# An antibody Fv against a bacterial nucleotidyl transferase domain protein

The target was a bacterial polymerase nucleotidyl transferase domain-containing protein: MMLREQQKVNLKIILTERLKISYSEIAEFCQRWNITELALFGSVLREDFHPNSDIDILVVYDSSCQLTLSKLLDMQEELEIKFGRAVDLVEKAMIKNPYRLANILNTYQVIYAKQ

The starting Fv, numbered sequentially along each chain, was: VH: EVQLVQSGAEVKKPGESLKISCKGSGYTSNIRSIGWVRQMPGKGLEWMGYIFLQINLARYSEKFKVQVTISADKSISTAYLQWSSLKASDTAMYYCARIWGSYESEVYLDVWGQGTLVTVSS VL: DIVMTQTPLSLSVTPGQPASISCRSSQSLLFGDGENNVHWYLQKPGQSPQLLIYEASNRFSGVPDRFSGSGSGTDFTLKISRVEAEDVGVYYCMQRNLRSVTFGQGTKVEIK

Co-folded model of the target and the binder:
């Protein structure tokens, strides 16, 4: 369903020009950190994205692995180094506000999913 | 061993600008992020924000977001706290502290600077 | 957004007696499989704050064993088993999550 296509930017452009990262680099990151799904949301997917915009990232952590705050902080820091800008990392199961979760899931774009 | 040394006390008038510093020494590769904490006279500790030195990325508490600028020069392991126009209500002690946030660590403030007293009065 | 509430705000203790300081958060601070990102600091008169307890219950290096921390979720406690004159100062709890850092209001400990 592409009703908001006019305001969305092509994923290839996002990865190459906004994030300056390849799909394989994202996959390597996810495999190393036990992430089963990684998605973008927020302004990084839109035309109102600018040089000071945060990169909003949703992850699903492997439920068989133990997630800690220090792991999330380390993941966020590594992504900030890779992108050279602020990253707002969110783990899906930890979103308590159902309206926020619904909005993310209606607007997000998955870029990595574990097979 | 890591140490944080802050710049000296400042006496200023309202409307003046100010930039204070927090310089790391010792094993400075162990200084990744530096936080800033305000303590108004007779009051408690207030978190202001921090800076991640490697990419000069500052994050602010909502209260301080438009009031100060946090910056760094990673080549000399130094963080800065800056006001463009001081107010009398900025009179306070300002501390910097290392955020211990390396891999497998919880985030806490384990190394503190000695403080910089800023006095703003007519 | 998380509020840390300390009680009492002031405590006057006879030397050698125990002391207990409470810190309550407005939201659960339990993370993942039981992590509690609450830390305790002491600011002695005229000094910078110093770390006492990290992650609710771990004593930082060099901290005497008369200091102990406990608690989980929303309720945390710092205990001093035998208060000494050098323990005078203001005690702060602090929380850290992914987006914020918050101090409690402080508890002033004095010798009676």
């Amino acid at each position: 369903m592409m009703l908001r296509e006019q305001q969305k930017v092509n994923l290839k452009i996002i990865l190459t020009e906004r994030l300056k990262i390849s799909y394989s680099e994202i996959a390597e990151f996810c495999q190393r950190w036990n992430i089963t799904e990684l998605a973008l949301f927020g302004s990084v997917l839109r035309e109102d994205f600018h040089p000071n915009s945060d990169i909003d990232i949703l992850v699903v952590y492997d439920s068989s692995c133990q997630l800690t705050l220090s792991k999330l902080l380390d993941m966020q820091e590594e992504l900030e180094i890779k992108f050279g800008r602020a990253v707002d990392l969110v783990e899906k199961a930890m979103i308590k506000n159902p309206y926020r979760l619904a909005n993310i899931l209606n607007t997000y774009q998955v870029i990595y999913a574990k097979q | 061993e890591v140490q944080l040394v802050q710049s000296g006390a400042e006496v200023k008038k309202p409307g003046e600008s100010l930039k204070i510093s927090c310089k790391g020494s010792g094993y400075t590769s162990n200084i990744r992020s530096i936080g800033w904490v305000r303590q108004m006279p007779g009051k408690g500790l207030e978190w202001m924000g921090y800076i991640f030195l490697q990419i000069n990325l500052a994050r602010y508490s909502e209260k301080f977001k438009v009031q100060v600028t946090i910056s760094a020069d990673k080549s000399i392991s130094t963080a800065y706290l800056q006001w463009s126009s001081l107010k009398a209500s900025d009179t306070a002690m300002y501390y910097c502290a290392r955020i211990w946030g390396s891999y497998e660590s919880e985030v806490y403030l384990d190394v503190w600077g000695q403080g910089t007293l800023v006095t703003v009065s007519s | 957004d998380i509020v840390m509430t300390q009680t009492p705000l002031s405590l006057s203790v006879t030397p050698g007696q125990p002391a207990s300081i409470s810190c309550r958060s407005s939201q659960s601070l339990l993370f993942g499989d039981g992590e509690n990102n609450v830390h305790w600091y002491l600011q002695k008169p005229g000094q910078s704050p110093q770390l006492l307890i990290y992650e609710a219950s771990n004593r930082f290096s060099g901290v005497p064993d008369r200091f102990s921390g406990s608690g989980s979720g929303t309720d945390f406690t710092l205990k001093i088993s035998r208060v000494e004159a050098e323990d005078v100062g203001v005690y702060y709890c602090m929380q850290r999550n992914l987006r914020s850092v918050t101090f409690g209001q402080g508890t002033k400990v004095e010798i009676k």

All structures and outcomes here were predicted by computer, and binding was never measured.

## The heavy chain and the target's acidic residues

The first mutant carried heavy G101R in CDR-H3, where glycine had only grazed target D74. It was a far better predicted binder than the start and became the best design so far. The arginine lay against target S70 and L73 and formed salt bridges with D74 and E77, probably supplying both shape and opposite charge to this acidic helix.

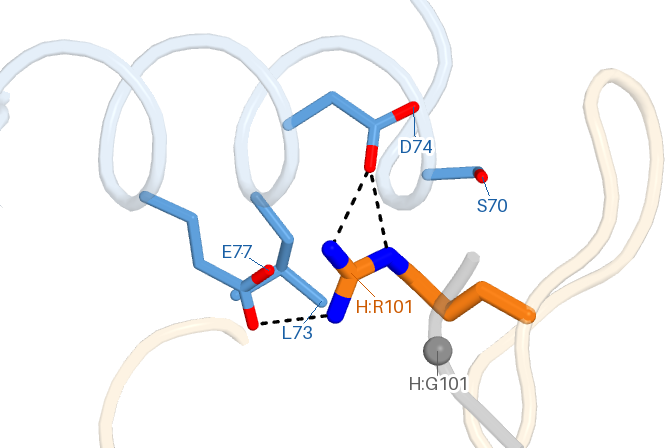
Heavy G101R beside target S70, L73, D74 and E77, with the old residue gray, the new one orange and the target's residues blue. Dashes in these pictures mark polar contacts in a single prediction; the text follows the consensus of the predictions, so the two can differ.

Heavy R59Y and Y103W came next. Heavy R59 had formed salt bridges with target E80 and D88 and a hydrogen bond to the V87 backbone, while heavy Y103 had brushed target S70 and K71. The pair gave a far poorer predicted binder and was dropped. The tyrosine touched target A86 and hydrogen-bonded to E80, and the tryptophan found no stable partner. Losing the salt bridges was the likelier cause, though neither mutation was tested alone.

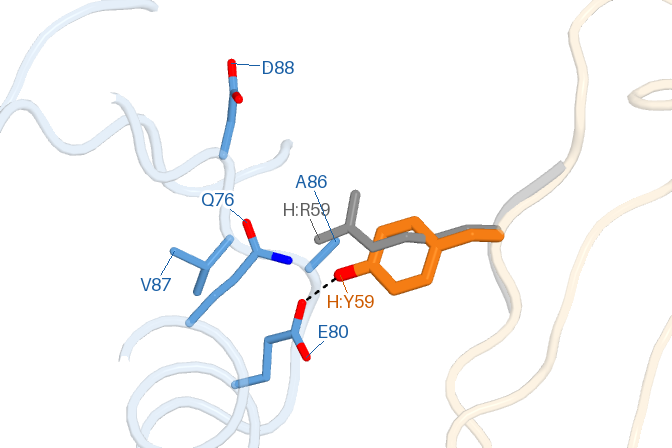
Heavy R59Y with target Q76, E80, A86, V87 and D88.

Heavy R32K and E106S replaced an arginine that bridged target D74 and E77 and a glutamate that rested on target L69. Predicted binding was about the same, and neither was kept. Both new side chains lacked stable contacts, while heavy V107 reached target L69. The lost bridges may have been dispensable because heavy R101 engaged the same acids.

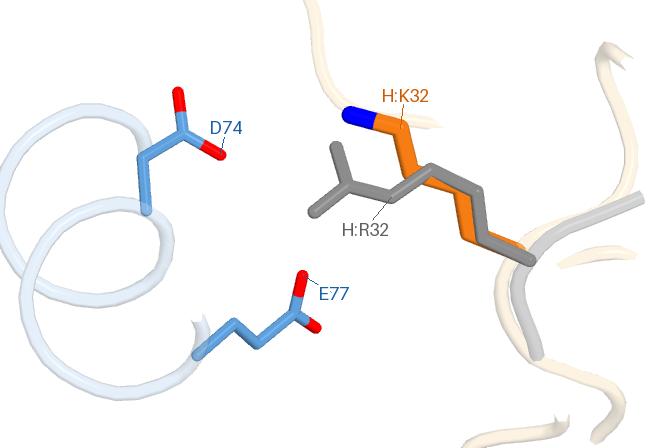
Heavy R32K with target D74 and E77.

## The light-chain loops and the neighboring heavy loops

Light G32Y put a ring in CDR-L1 where glycine had skimmed target Q66 and L67. This mutant was a comparable predicted binder to the best design so far and was set aside. The tyrosine lay against target A93 and M94 and hydrogen-bonded to their backbone, so extra contacts did not guarantee a gain.

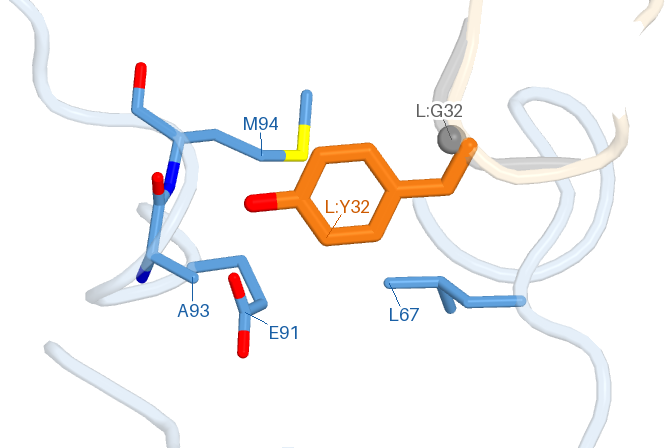
Light G32Y with target L67, E91, A93 and M94.

Heavy I55R and R101H altered an isoleucine touching target E80 and the arginine paired with target D74 and E77. The result, a far poorer predicted binder, was discarded. It could not be placed reliably on the target, leaving its contacts unknown. Histidine is shorter than arginine and mostly uncharged, which plausibly suited the acids less, but heavy I55R may also have contributed.

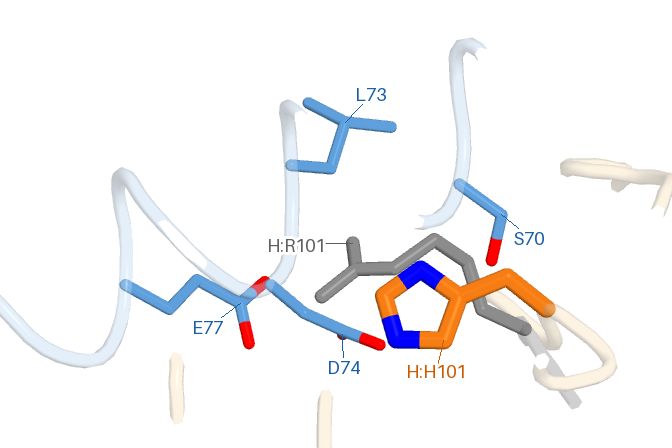
Heavy R101H with target S70, L73, D74 and E77.

In CDR-L3, light R96W was combined with light R99F. The first arginine had touched target L73; the second had hydrogen-bonded to the target L89 backbone while sitting near the like charge of target R100. Predicted binding hardly moved, and the pair was left behind. The tryptophan met target L69, and the phenylalanine grazed target R100. Relief of charge repulsion may have offset the lost hydrogen bond.

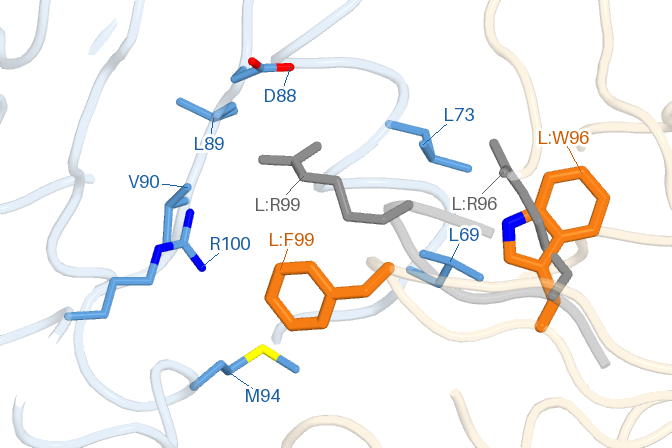
Light R96W and R99F with target L69, L73, D88, L89, V90, M94 and R100.

Another mutant joined heavy W100Y, at a position without stable target contact, to light R96L, which replaced the arginine against target L73. It was a better predicted binder, and both mutations were carried forward. The tyrosine still had no lasting partner, the leucine only brushed target L69, and heavy V107 gained contact with L69. That gain had also appeared in neutral mutants, so the contacts did not explain the improvement.

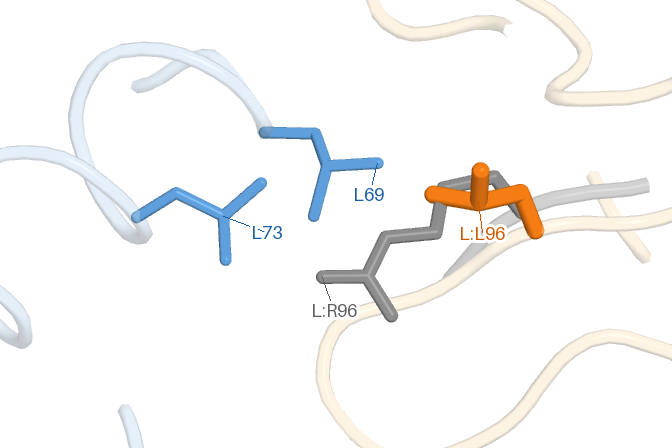
Light R96L with target L69 and L73.

## CDR-H2 and the helix around target I81

Heavy F52S and R101I removed a ring lying across target E77 and I81 and the arginine bridging D74 and E77. Together they made a far poorer predicted binder and were rejected. The serine hydrogen-bonded to target E77 and the isoleucine touched S70 and L73, but the arginine's salt bridges were gone, and heavy Q54 lost target I81. Either the missing charge or the missing ring could have been responsible.

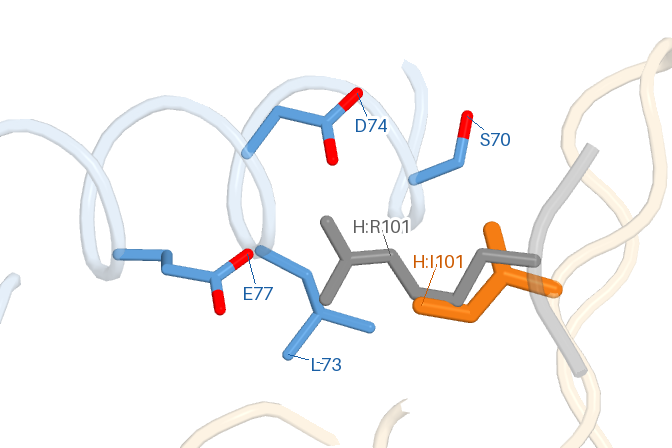
Heavy R101I with target S70, L73, D74 and E77.

Heavy Q54E and light N37I changed residues resting on target I81 and L69, respectively. A better predicted binder resulted, and it became the best design so far. Both positions kept their partners. Elsewhere, heavy E104 gained a salt bridge to target K71 and light E35 engaged target T68 and L69, while heavy R59 lost its bridge to target D88. Isoleucine may have suited the nonpolar L69 better than asparagine, but the two mutations' effects could not be separated.

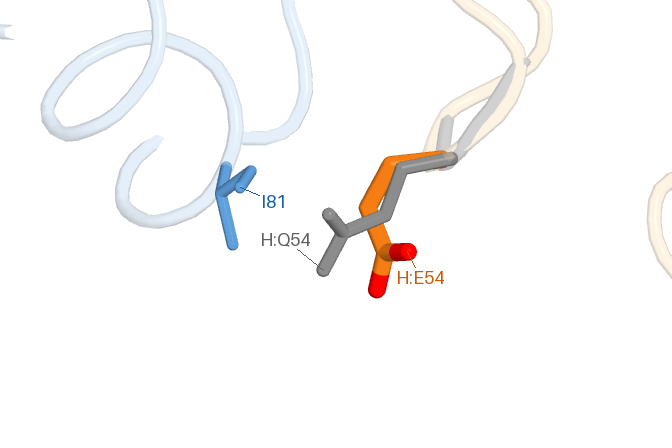
Heavy Q54E with target I81.

Heavy F52N and light L98N placed amides where nonpolar side chains had met the target, the first at E77 and I81 and the second at L73. This was a far poorer predicted binder and went no further. Light N98 touched target L72 and L73 and hydrogen-bonded to Q76 and the L89 backbone. Heavy N52 hydrogen-bonded to target E77, but both it and heavy E54 lacked contact with I81. The new polar bonds apparently could not replace the lost packing.

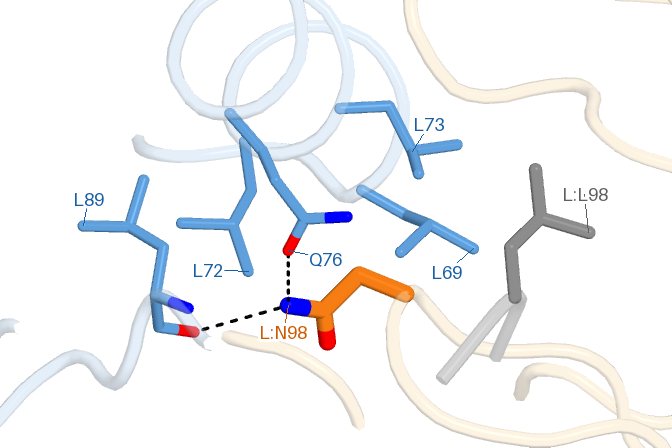
Light L98N with target L69, L72, L73, Q76 and L89, the old binder overlaid on the new pose.

## CDR-H3 around target D74

Heavy R101K was made alone, replacing the arginine that bonded to the target S70 backbone, touched L73 and bridged D74 and E77. The mutant was a similar predicted binder, so arginine stayed. Lysine lost the backbone bond but preserved the L73 contact and the salt bridges, suggesting that a positive charge on a long side chain was what mattered.

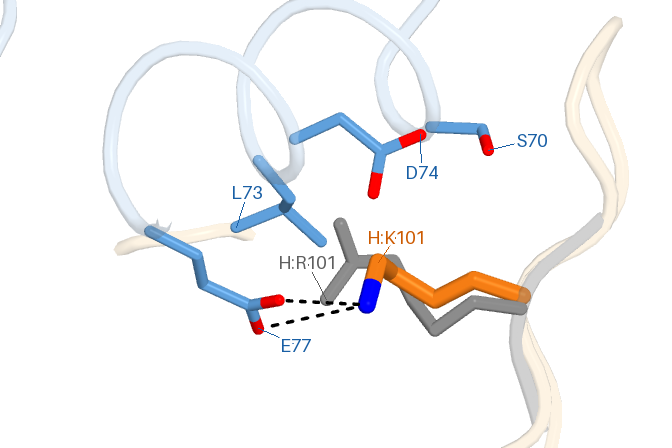
Heavy R101K with target S70, L73, D74 and E77.

Heavy Y103H exchanged the ring leaning on target W33 for a smaller one. Predicted binding was essentially unchanged, and the mutation was not retained. Histidine left W33 and only skimmed target S70, K71 and D74, implying that the aromatic contact contributed little.

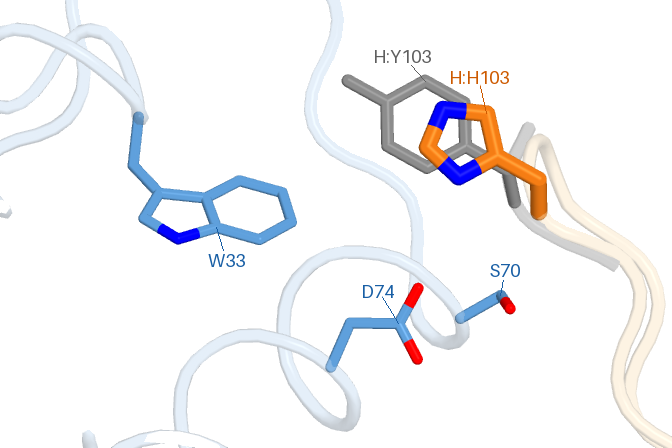
Heavy Y103H with target W33, S70 and D74.

Heavy R32Y and R101L replaced both arginines that paired with target D74 and E77. The mutant proved a far poorer predicted binder and was dropped. No reliable binding arrangement emerged. Stripping both positive partners from the acids was a likely reason, consistent with the other uncharged residues tried at heavy 101.

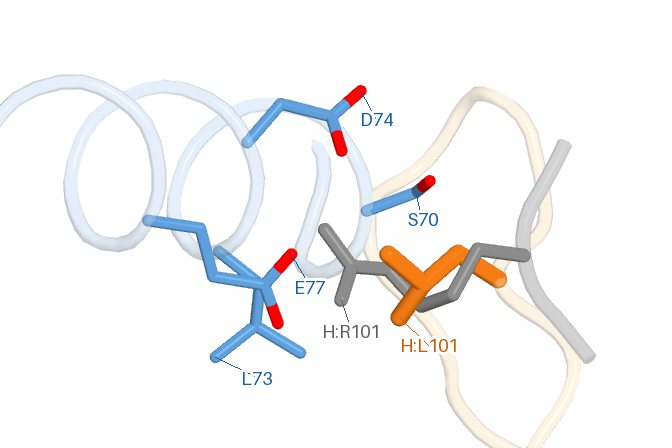
Heavy R101L, overlaid on the earlier design's pose, with target S70, L73, D74 and E77.

## The light-chain edge and CDR-H2

Light S28D introduced an acid where serine had faintly touched target K96. It yielded an equivalent predicted binder and was not adopted. The aspartate made no lasting contact, perhaps because it sat too far out to pair with the lysine.

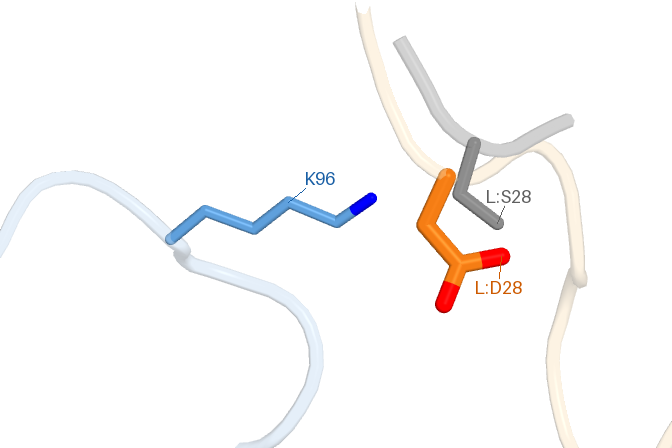
Light S28D with target K96.

Light S28I changed the same serine, together with heavy F52I at the ring covering target E77 and I81. This combination was a far poorer predicted binder and was discarded. Light I28 had no stable partner, while heavy I52 touched target E77 and E80 but not I81. Since light 28 had tolerated aspartate, the ring's loss was the more probable cause, even with a nonpolar replacement.

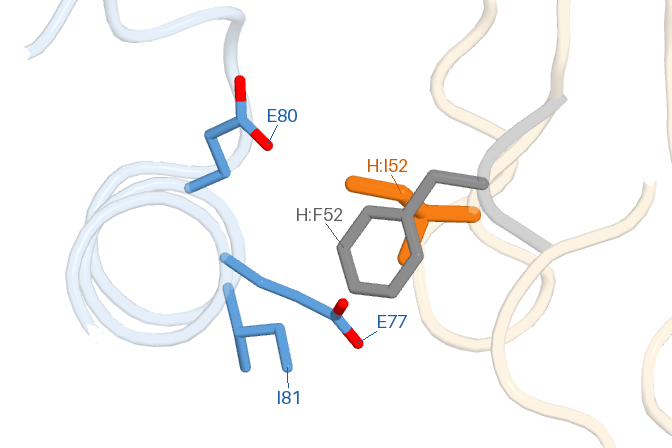
Heavy F52I with target E77, E80 and I81.

Light D33E and L98P altered residues lying against target Q66 and L73, respectively. Predicted binding stayed level, and the best design so far was unchanged. The glutamate lost Q66, apparently a minor contact, while proline kept a nonpolar surface against L73.

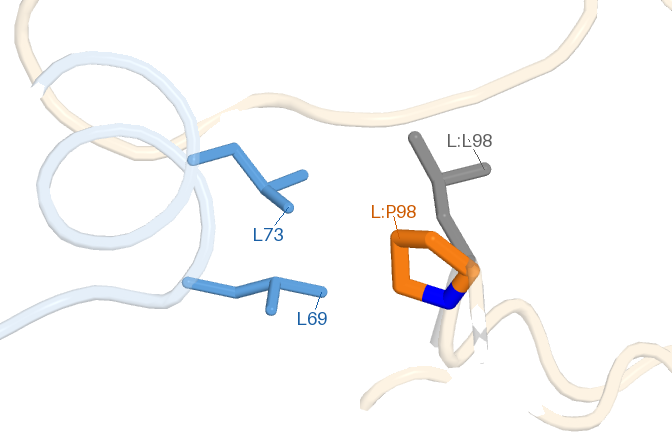
Light L98P with target L69 and L73.

## The whole interface

The best design overall carried heavy Q54E, W100Y and G101R with light N37I and R96L. It was a far better predicted binder than the start, with a confidently modelled interface.

Its sequence was: VH: EVQLVQSGAEVKKPGESLKISCKGSGYTSNIRSIGWVRQMPGKGLEWMGYIFLEINLARYSEKFKVQVTISADKSISTAYLQWSSLKASDTAMYYCARIYRSYESEVYLDVWGQGTLVTVSS VL: DIVMTQTPLSLSVTPGQPASISCRSSQSLLFGDGENIVHWYLQKPGQSPQLLIYEASNRFSGVPDRFSGSGSGTDFTLKISRVEAEDVGVYYCMQLNLRSVTFGQGTKVEIK

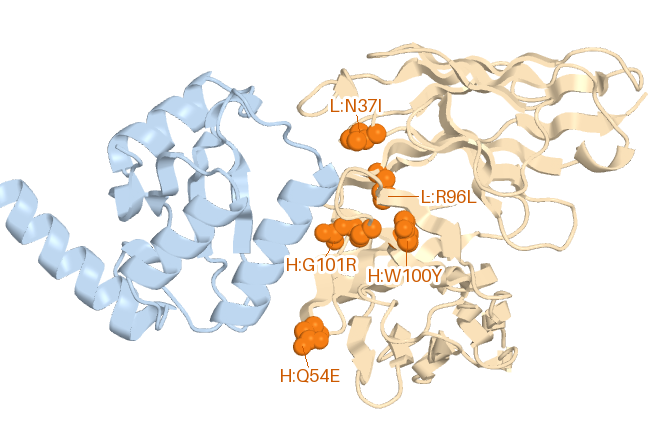
The final complex, with the target pale blue, the binder pale orange and side chains that differ from the start as orange spheres.

The predictions most clearly favored a long, positive side chain at heavy 101, arginine or lysine, crossing target L73 to reach D74 and E77. Paired mutations also pointed to phenylalanine at heavy 52 over target E77 and I81, and to arginine at heavy 59 beside target E80. In the best design, nonpolar heavy V107 and light F31, I37 and L98 covered target L69, L72 and L73, although their individual contributions were not isolated.

The models argued against uncharged residues at heavy 101 or 59 and against removing the ring at heavy 52, even in exchange for a hydrogen bond. The changes tried at light 28, 32 and 33 and heavy 103 brought no predicted gain.